# Shaping a nanobody against maleate isomerase

The target is maleate isomerase, with this sequence: METEIPALLRAREAILSDRFTFHASRMRMKNVSKEELERMDDDSLRCAVELSDAAVEVQAYACLVAIMSRGMGYHKVSQQRLHDATVTNGLPTPIVSSAGALVDSLHTIGAKKVSIICPYMKPLTRMVVDYIESEGIEVQDFMALEIPNNLDVAAQDPNAPAELWKKLDVTGIDAIVASACVQMPSLPAIENIEKASGIPTISAAVATTYEILKTLNLEPVAPGGGFLLSGK

The starting binder is a nanobody of 116 residues: QVQLQESGGGLVQPGGSLRLSCAASGDVSRISWMGWYRQSPGKQRELVATISSDGSTDHVYSVKGRFTISRENAKNAWYLQMNSLKPEDTGVYYCHAVLKGGELSWGQGTQVTVSS

In silico complex, binder last:
Amino acid sequence: METEIPALLRAREAILSDRFTFHASRMRMKNVSKEELERMDDDSLRCAVELSDAAVEVQAYACLVAIMSRGMGYHKVSQQRLHDATVTNGLPTPIVSSAGALVDSLHTIGAKKVSIICPYMKPLTRMVVDYIESEGIEVQDFMALEIPNNLDVAAQDPNAPAELWKKLDVTGIDAIVASACVQMPSLPAIENIEKASGIPTISAAVATTYEILKTLNLEPVAPGGGFLLSGK
Amino acid sequence: QVQLQESGGGLVQPGGSLRLSCAASGDVSRISWMGWYRQSPGKQRELVATISSDGSTDHVYSVKGRFTISRENAKNAWYLQMNSLKPEDTGVYYCHAVLKGGELSWGQGTQVTVSS
Repeated sequence: METEIPALLRAREAILSDRFTFHASRMRMKNVSKEELERMDDDSLRCAVELSDAAVEVQAYACLVAIMSRGMGYHKVSQQRLHDATVTNGLPTPIVSSAGALVDSLHTIGAKKVSIICPYMKPLTRMVVDYIESEGIEVQDFMALEIPNNLDVAAQDPNAPAELWKKLDVTGIDAIVASACVQMPSLPAIENIEKASGIPTISAAVATTYEILKTLNLEPVAPGGGFLLSGK
Repeated sequence: QVQLQESGGGLVQPGGSLRLSCAASGDVSRISWMGWYRQSPGKQRELVATISSDGSTDHVYSVKGRFTISRENAKNAWYLQMNSLKPEDTGVYYCHAVLKGGELSWGQGTQVTVSS
């Protein structure tokens, strides 16, 4: 269940007049494995069509590793194929992906070197690192938490990244990625990490929220979203 | 129902150029978006360049400025012009289509080898 993106948008409603409704369609996955990620990505077409039936103004594909498992740069293909499915359904809908949002947000803040926390096993974490590096962003250091079960990823302590980042090599980096997975909670930690480190800090959820707001032509501001969602 | 066939691969020295072609046949009106992928030995495949139905193009960071995707609608053909080739560009190059409704179609691949 995606809780941090709605939380950011609800926090935004306290300071700006725009109002949001949330609609979800879920893809099935019990364990985080390459085979299940590919099946999940194939199922994303059904989800995009189902959500377009509600006439939503934007859709977010929130499983970044399902996209990354299809190869470097695949977020561009995924976003296009999902959009095409909504066009064929007669209700064209813009698509944002968490994989695309993460890399695009790093470019937006001018980050060339980053350090990353991932909930995944080491091989999957290497895939995420390689994907980010293929976009011209150097990964200085990374941490793989090696959590194999998707429900356990979602149940992680949202404040844990505020301690975990201290174990990363942050020498010369431009940004910290406190969670490379939308399902791994990190939102309460974002601003705390920025205060303690002096380094811009994002998550997949913060990045996805930024791209949602930009896609809707709204100011990319949300309380609790750190530097990226500060309005700069 | 949509068939894609690549051509134009081969052996080339560093700094050289190649032009890959992708010919589409069958129900070509269903093609909404085309791309080129490559796969180097021992690596995940990666997107190289894309062109949408409106002609908008995109190129990944590692090839920007060196490679150019284009299309020729009259021939149902797409091209990848590869200039300033480097050994790391070696791999199998696949053309790839997104069809209306989100279905994917792939070519068989053409080998590009950059070495002296």

The site is a largely helical patch of the target. Val77 offers a small hydrophobic surface among the long polar side chains of Lys76, Gln80 and Arg81, with Asp84 farther along and a loop from Gly71 to Gly73 alongside. The nanobody meets the helix mainly with its three variable loops, CDR1, CDR2 and CDR3, while its framework residues Arg45 and Leu47 form backbone hydrogen bonds with the target's Met72.

Residues are numbered sequentially along each chain, without an antibody numbering scheme. All structures and binding outcomes here are computed predictions, with nothing measured. Each mutant is compared with the parent sequence, meaning the best design so far.

## CDR3 and its neighbours along the helix

What happens on changing the binder's leucine 104 to asparagine? The modelled interface deteriorates sharply. In the parent sequence, this CDR3 leucine rests against the target's Arg81, whereas the mutant cannot be placed on the target with any confidence.

Arginine has a charged tip, but its stem is hydrocarbon and makes a good partner for leucine. Asparagine is similar to leucine in size and much more polar, so the likely cost is the loss of that nonpolar contact.

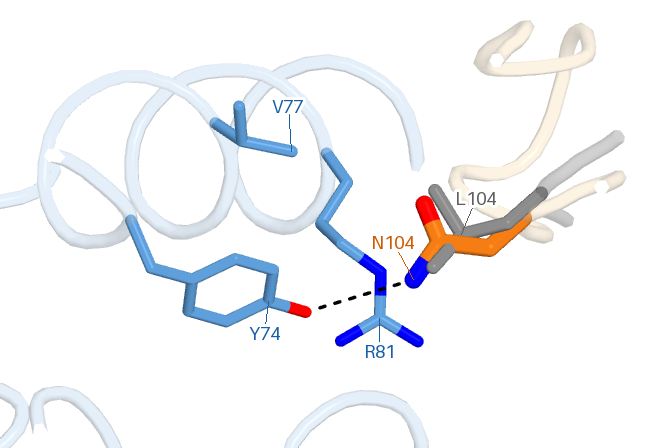
Leucine 104 to asparagine is shown with the old side chain in gray, the new one in orange, and the target's Tyr74, Val77 and Arg81 in blue. Each close-up shows one of several predicted models, with close polar atoms joined by dashes; only those that persist from model to model count as bonds in the text.

How does the binder respond to aspartate 58 to phenylalanine in CDR2, together with leucine 99 to histidine in CDR3? The pair is predicted to weaken binding greatly. Asp58 forms a salt bridge with the target's Lys76, and Leu99 only grazes the target's Asp84. No reliable arrangement emerges for the mutant. The lost charge or the bulky new ring at 58 could be responsible, but the histidine cannot be ruled out.

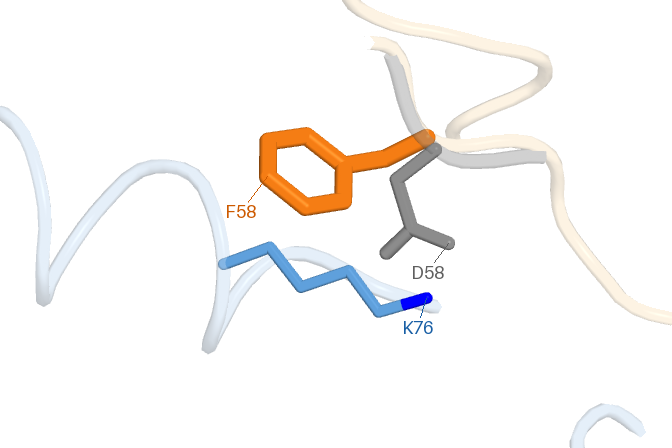
Aspartate 58 to phenylalanine is shown beside the target's Lys76, with the mutant laid onto the parent's pose.

What about serine 32 to phenylalanine in CDR1, with glycine 101 to tyrosine in CDR3? This mutant is predicted to bind far worse. The parent's Ser32 hydrogen-bonds to the target's Asp84, and the backbone of its Gly101 to the target's Thr88. With both aromatic rings in place, the binder's position becomes uncertain. Phenylalanine lacks serine's hydroxyl and tyrosine restricts a backbone that glycine leaves free, so either might be the cause.

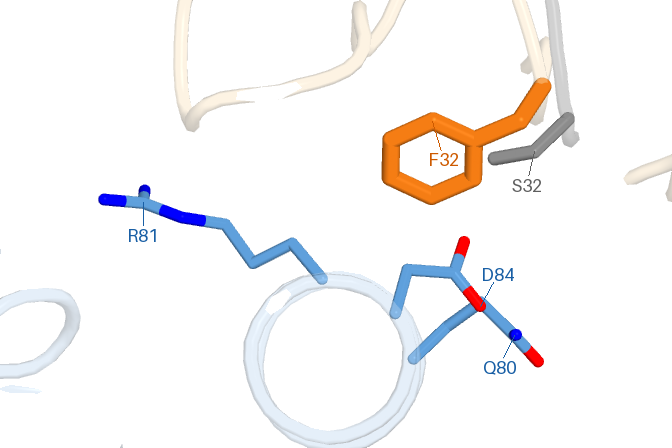
Serine 32 to phenylalanine is shown with the target's Gln80, Arg81 and Asp84.

What does a smaller substitution in CDR3, glycine 102 to serine, do? It brings a large predicted loss. The backbone of Gly102 makes a hydrogen bond to the target's Arg81, and the serine mutant has no dependable binding geometry. Serine has the same backbone atoms available for that bond, which suggests that the difficulty is shape: the loop may need glycine's freedom to turn, or may have no room for a side chain.

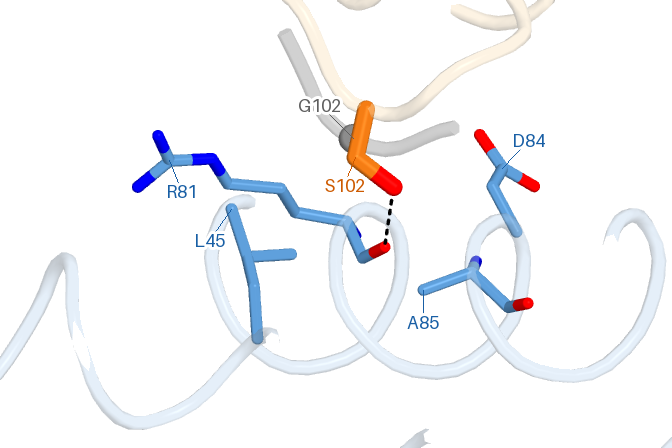
Glycine 102 to serine is shown with the target's Leu45, Arg81, Asp84 and Ala85.

How does the binder fare with serine 32 to lysine and leucine 104 to arginine? Together they are predicted to diminish binding severely. They replace the serine that bonds to the target's Asp84 and the leucine that lies against its Arg81, and no convincing complex results.

Lysine could in principle pair with Asp84, but arginine at 104 would put one positive charge beside another. That fits a preference for a nonpolar residue at 104, although this mutant does not separate the two effects.

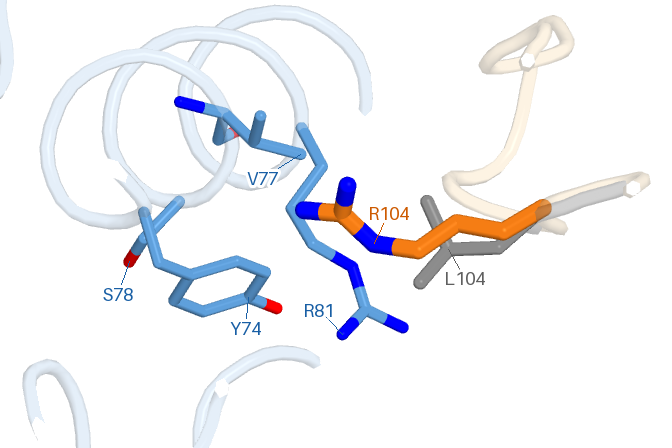
Leucine 104 to arginine is laid onto the parent's pose, near the target's Tyr74, Val77, Ser78 and Arg81.

What follows from leucine 99 to phenylalanine plus glycine 102 to alanine, both in CDR3? The modelled interface deteriorates badly. The parent's light touch from Leu99 to the target's Asp84, and its backbone bond from Gly102 to the target's Arg81, give way to a complex too uncertain to read. Given the serine result, even alanine's methyl group may be too much at 102, though the phenylalanine could contribute.

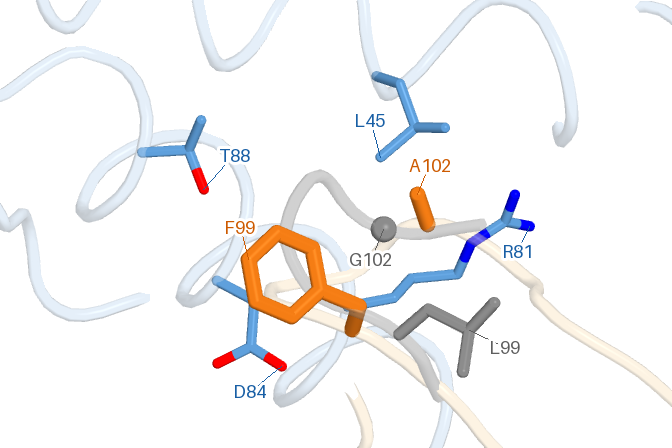
Glycine 102 to alanine and leucine 99 to phenylalanine are laid onto the parent's pose, with the target's Leu45, Arg81, Asp84 and Thr88.

And if the binder's substitution is glycine 102 to glutamate? Binding is predicted to be much weaker. A negative side chain might seem a natural partner for the target's Arg81, which the glycine backbone contacts, but the mutant settles into no trustworthy position. The target's nearby Asp84 could repel it. Since neutral serine also fares poorly, the simpler inference is that this position needs glycine.

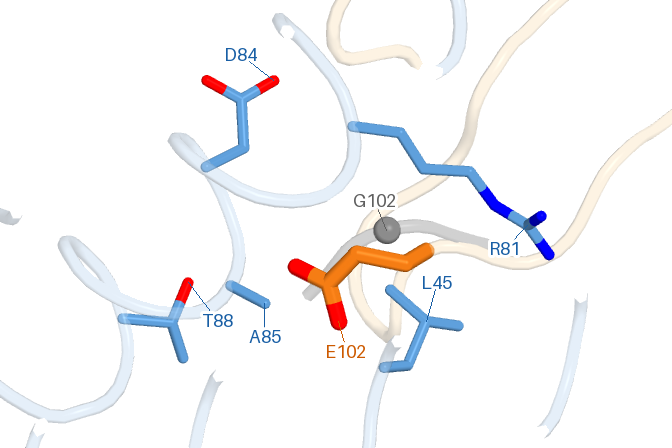
Glycine 102 to glutamate is shown among the target's Leu45, Arg81, Asp84, Ala85 and Thr88.

What is the effect of leucine 99 to alanine alone in CDR3? Predicted binding is essentially unchanged. Alanine skims the target's Asp84 just as leucine does, so most of the leucine side chain seems to add little. Tolerating a smaller residue does not show that the earlier histidine or phenylalanine is harmless, however. The substitution is not kept, and the starting design remains the parent sequence.

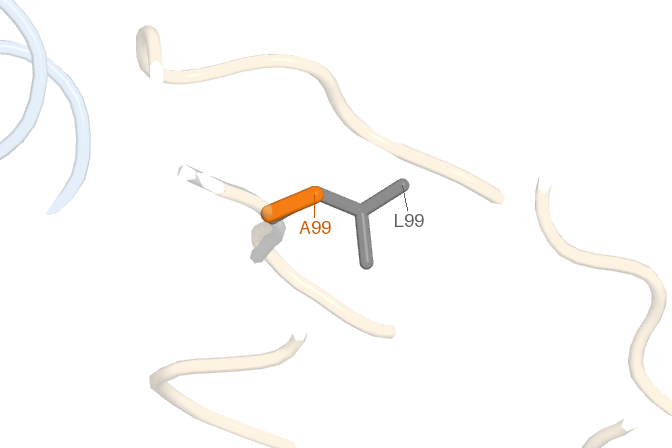
Leucine 99 to alanine is shown, with no target residue close enough to be drawn.

## CDR1 and CDR2 around the target's Lys76 and Val77

What comes of tryptophan 33 to leucine in CDR1, combined with aspartate 58 to proline in CDR2? The modelled interface improves, and both substitutions enter the parent sequence. Leu33 sits against the target's Val77 and Gln80, as the tryptophan does before it. Pro58 gives up the salt bridge to the target's Lys76 and makes only glancing contact with it.

Neither the large ring nor the salt bridge is therefore indispensable. Leucine may fit this surface more comfortably, or proline may steady the local backbone, but neither substitution can be credited alone.

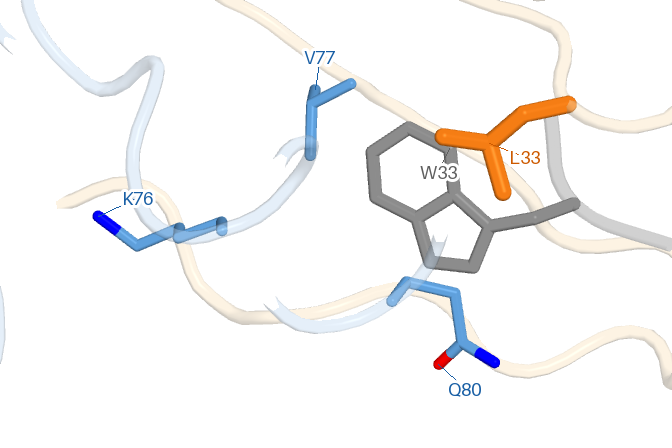
Tryptophan 33 to leucine is shown with the target's Lys76, Val77 and Gln80.

How does this parent take serine 56 to threonine in CDR2? The mutant is predicted to bind worse, so serine stays. Neither residue makes a consistent contact with the target, and the contacts leave the loss unexplained.

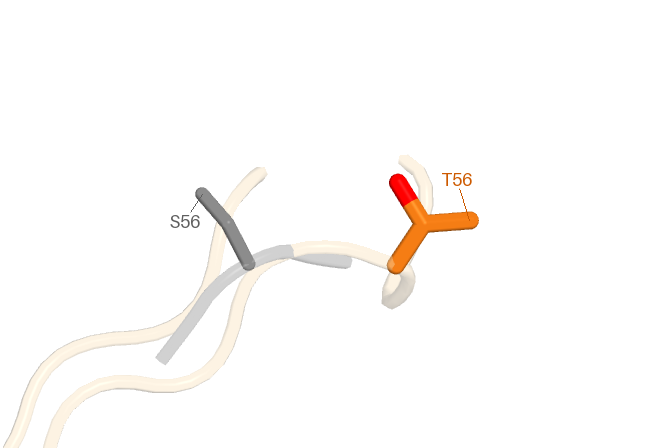
Serine 56 to threonine is shown with the parent laid onto the mutant's pose and no target residue near enough to draw.

What if the binder changes proline 58 to methionine? The result is a large predicted loss, and proline is retained. Its slight contact with the target's Lys76 is exchanged for a complex with no well-defined arrangement. Aspartate and proline are both compact, while methionine and the earlier phenylalanine are larger, so limited room is a plausible reading. The phenylalanine is weaker evidence because it comes with a second substitution.

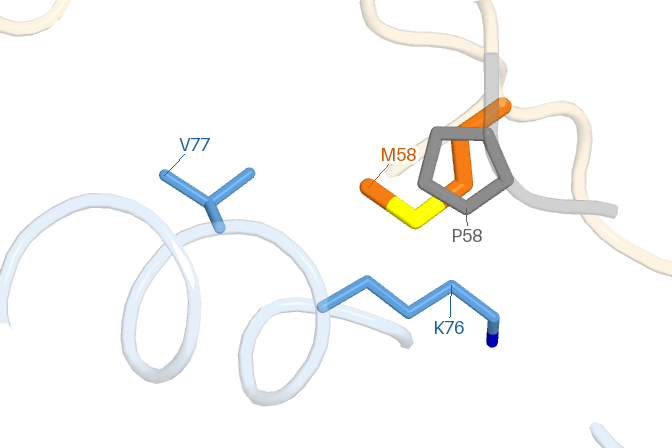
Proline 58 to methionine is laid onto the parent's pose, beside the target's Lys76 and Val77.

## The rim of the interface and the target's Gln80

Does valine 28 to threonine in CDR1 make a difference? It is predicted to strengthen binding, and Thr28 joins the parent sequence. Neither side chain has a lasting contact with the target, and elsewhere the binder's His96 loses its contact with the target's Val77, so the contacts do not account for the gain. Threonine keeps valine's branched shape while swapping a methyl for a hydroxyl, which might affect the loop indirectly.

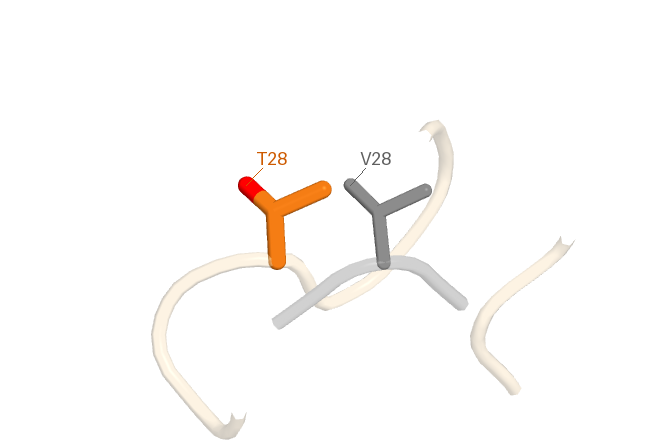
Valine 28 to threonine is shown, with no target residue close enough to appear.

With Thr28 in place, what does the binder's serine 56 to threonine do? The modelled interface holds about level. Position 56 again has no regular partner on the target with either side chain, and the parent sequence keeps its serine.

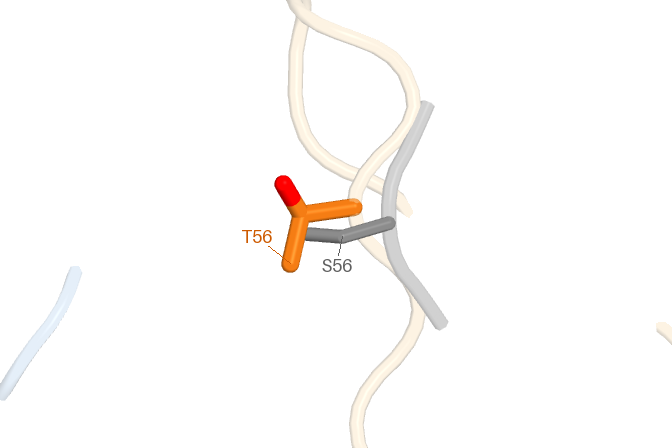
Serine 56 to threonine is shown without target residues, as none is near enough.

What happens with serine 52 to leucine in CDR2? The substitution is predicted to boost binding and is carried forward. In the current parent, Ser52 already lies against the target's Gln80. Leucine keeps that contact, and the binder's neighbouring Ser53 now meets Gln80 too. The larger nonpolar side chain may cover more of the glutamine's stem and help settle the loop against the helix.

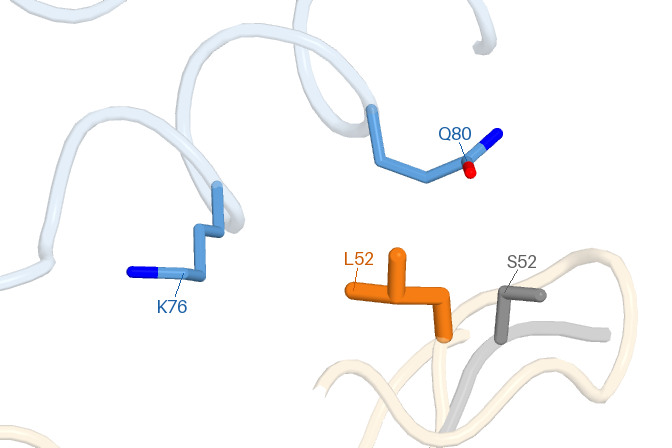
Serine 52 to leucine is shown with the target's Lys76 and Gln80.

How does serine 56 to threonine behave in a CDR2 that carries Leu52? Here it is predicted to weaken binding drastically, and it is dropped. Ser56 has no stable contact with the target, yet the threonine mutant cannot be positioned reliably at all. The contacts offer no explanation. The same substitution gives a plain loss, little change or a large loss depending on the parent, which could reflect loop context or variability in the predictions.

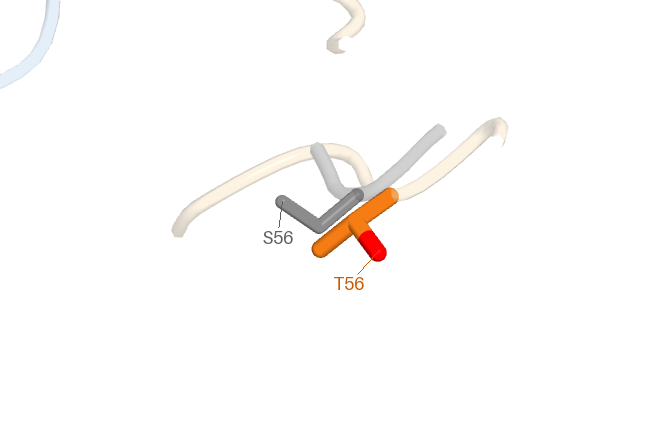
Serine 56 to threonine is laid onto the parent's pose, with no target residue close enough to show.

## The whole interface

The best design combines valine 28 to threonine, tryptophan 33 to leucine, serine 52 to leucine and aspartate 58 to proline. It is predicted to bind far better than the start, and its interface is modelled with confidence.

Its sequence is: QVQLQESGGGLVQPGGSLRLSCAASGDTSRISLMGWYRQSPGKQRELVATILSDGSTPHVYSVKGRFTISRENAKNAWYLQMNSLKPEDTGVYYCHAVLKGGELSWGQGTQVTVSS

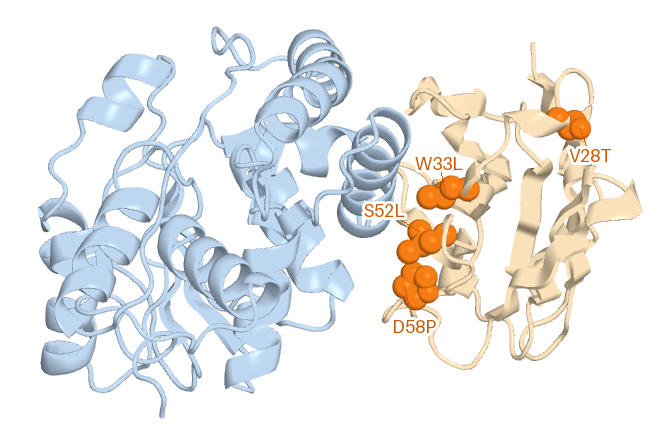
The whole final complex is shown with the target in pale blue, the binder in pale orange, and the side chains that differ from the start as orange spheres.

In this model, the framework supplies much of the interface. The binder's Arg45 and Leu47 bond backbone to backbone with the target's Met72, its Gln44 bonds to the backbone of the target's Met68, and its Tyr61 lies over the target's Glu135 and Gly136. No mutant probes these positions, so their side-chain preferences remain open.

Along the helix, the predictions favor medium-sized nonpolar side chains, even opposite polar residues. The binder's Leu33 covers the target's Val77 and Gln80, Leu52 meets Gln80, and Val98 and Leu104 meet Arg81, with Leu104 also reaching Arg70. A compact Pro58 now rests against the target's Lys76, with no need for a salt bridge. The binder's Ser53 provides the hydrogen bond to the target's Asp84 that Ser32 makes at the start, and Gly102 keeps its backbone bond to Arg81. Away from direct contact, the predictions favor threonine at binder position 28 and serine at 56, for reasons that remain unclear.

The substitutions they disfavor are a side chain at binder position 102, a polar replacement for Leu104, and a long or bulky residue at 58. Overall, they favor a binder that keeps its glycine beside the target's Arg81 and lays leucines along the exposed face of the helix.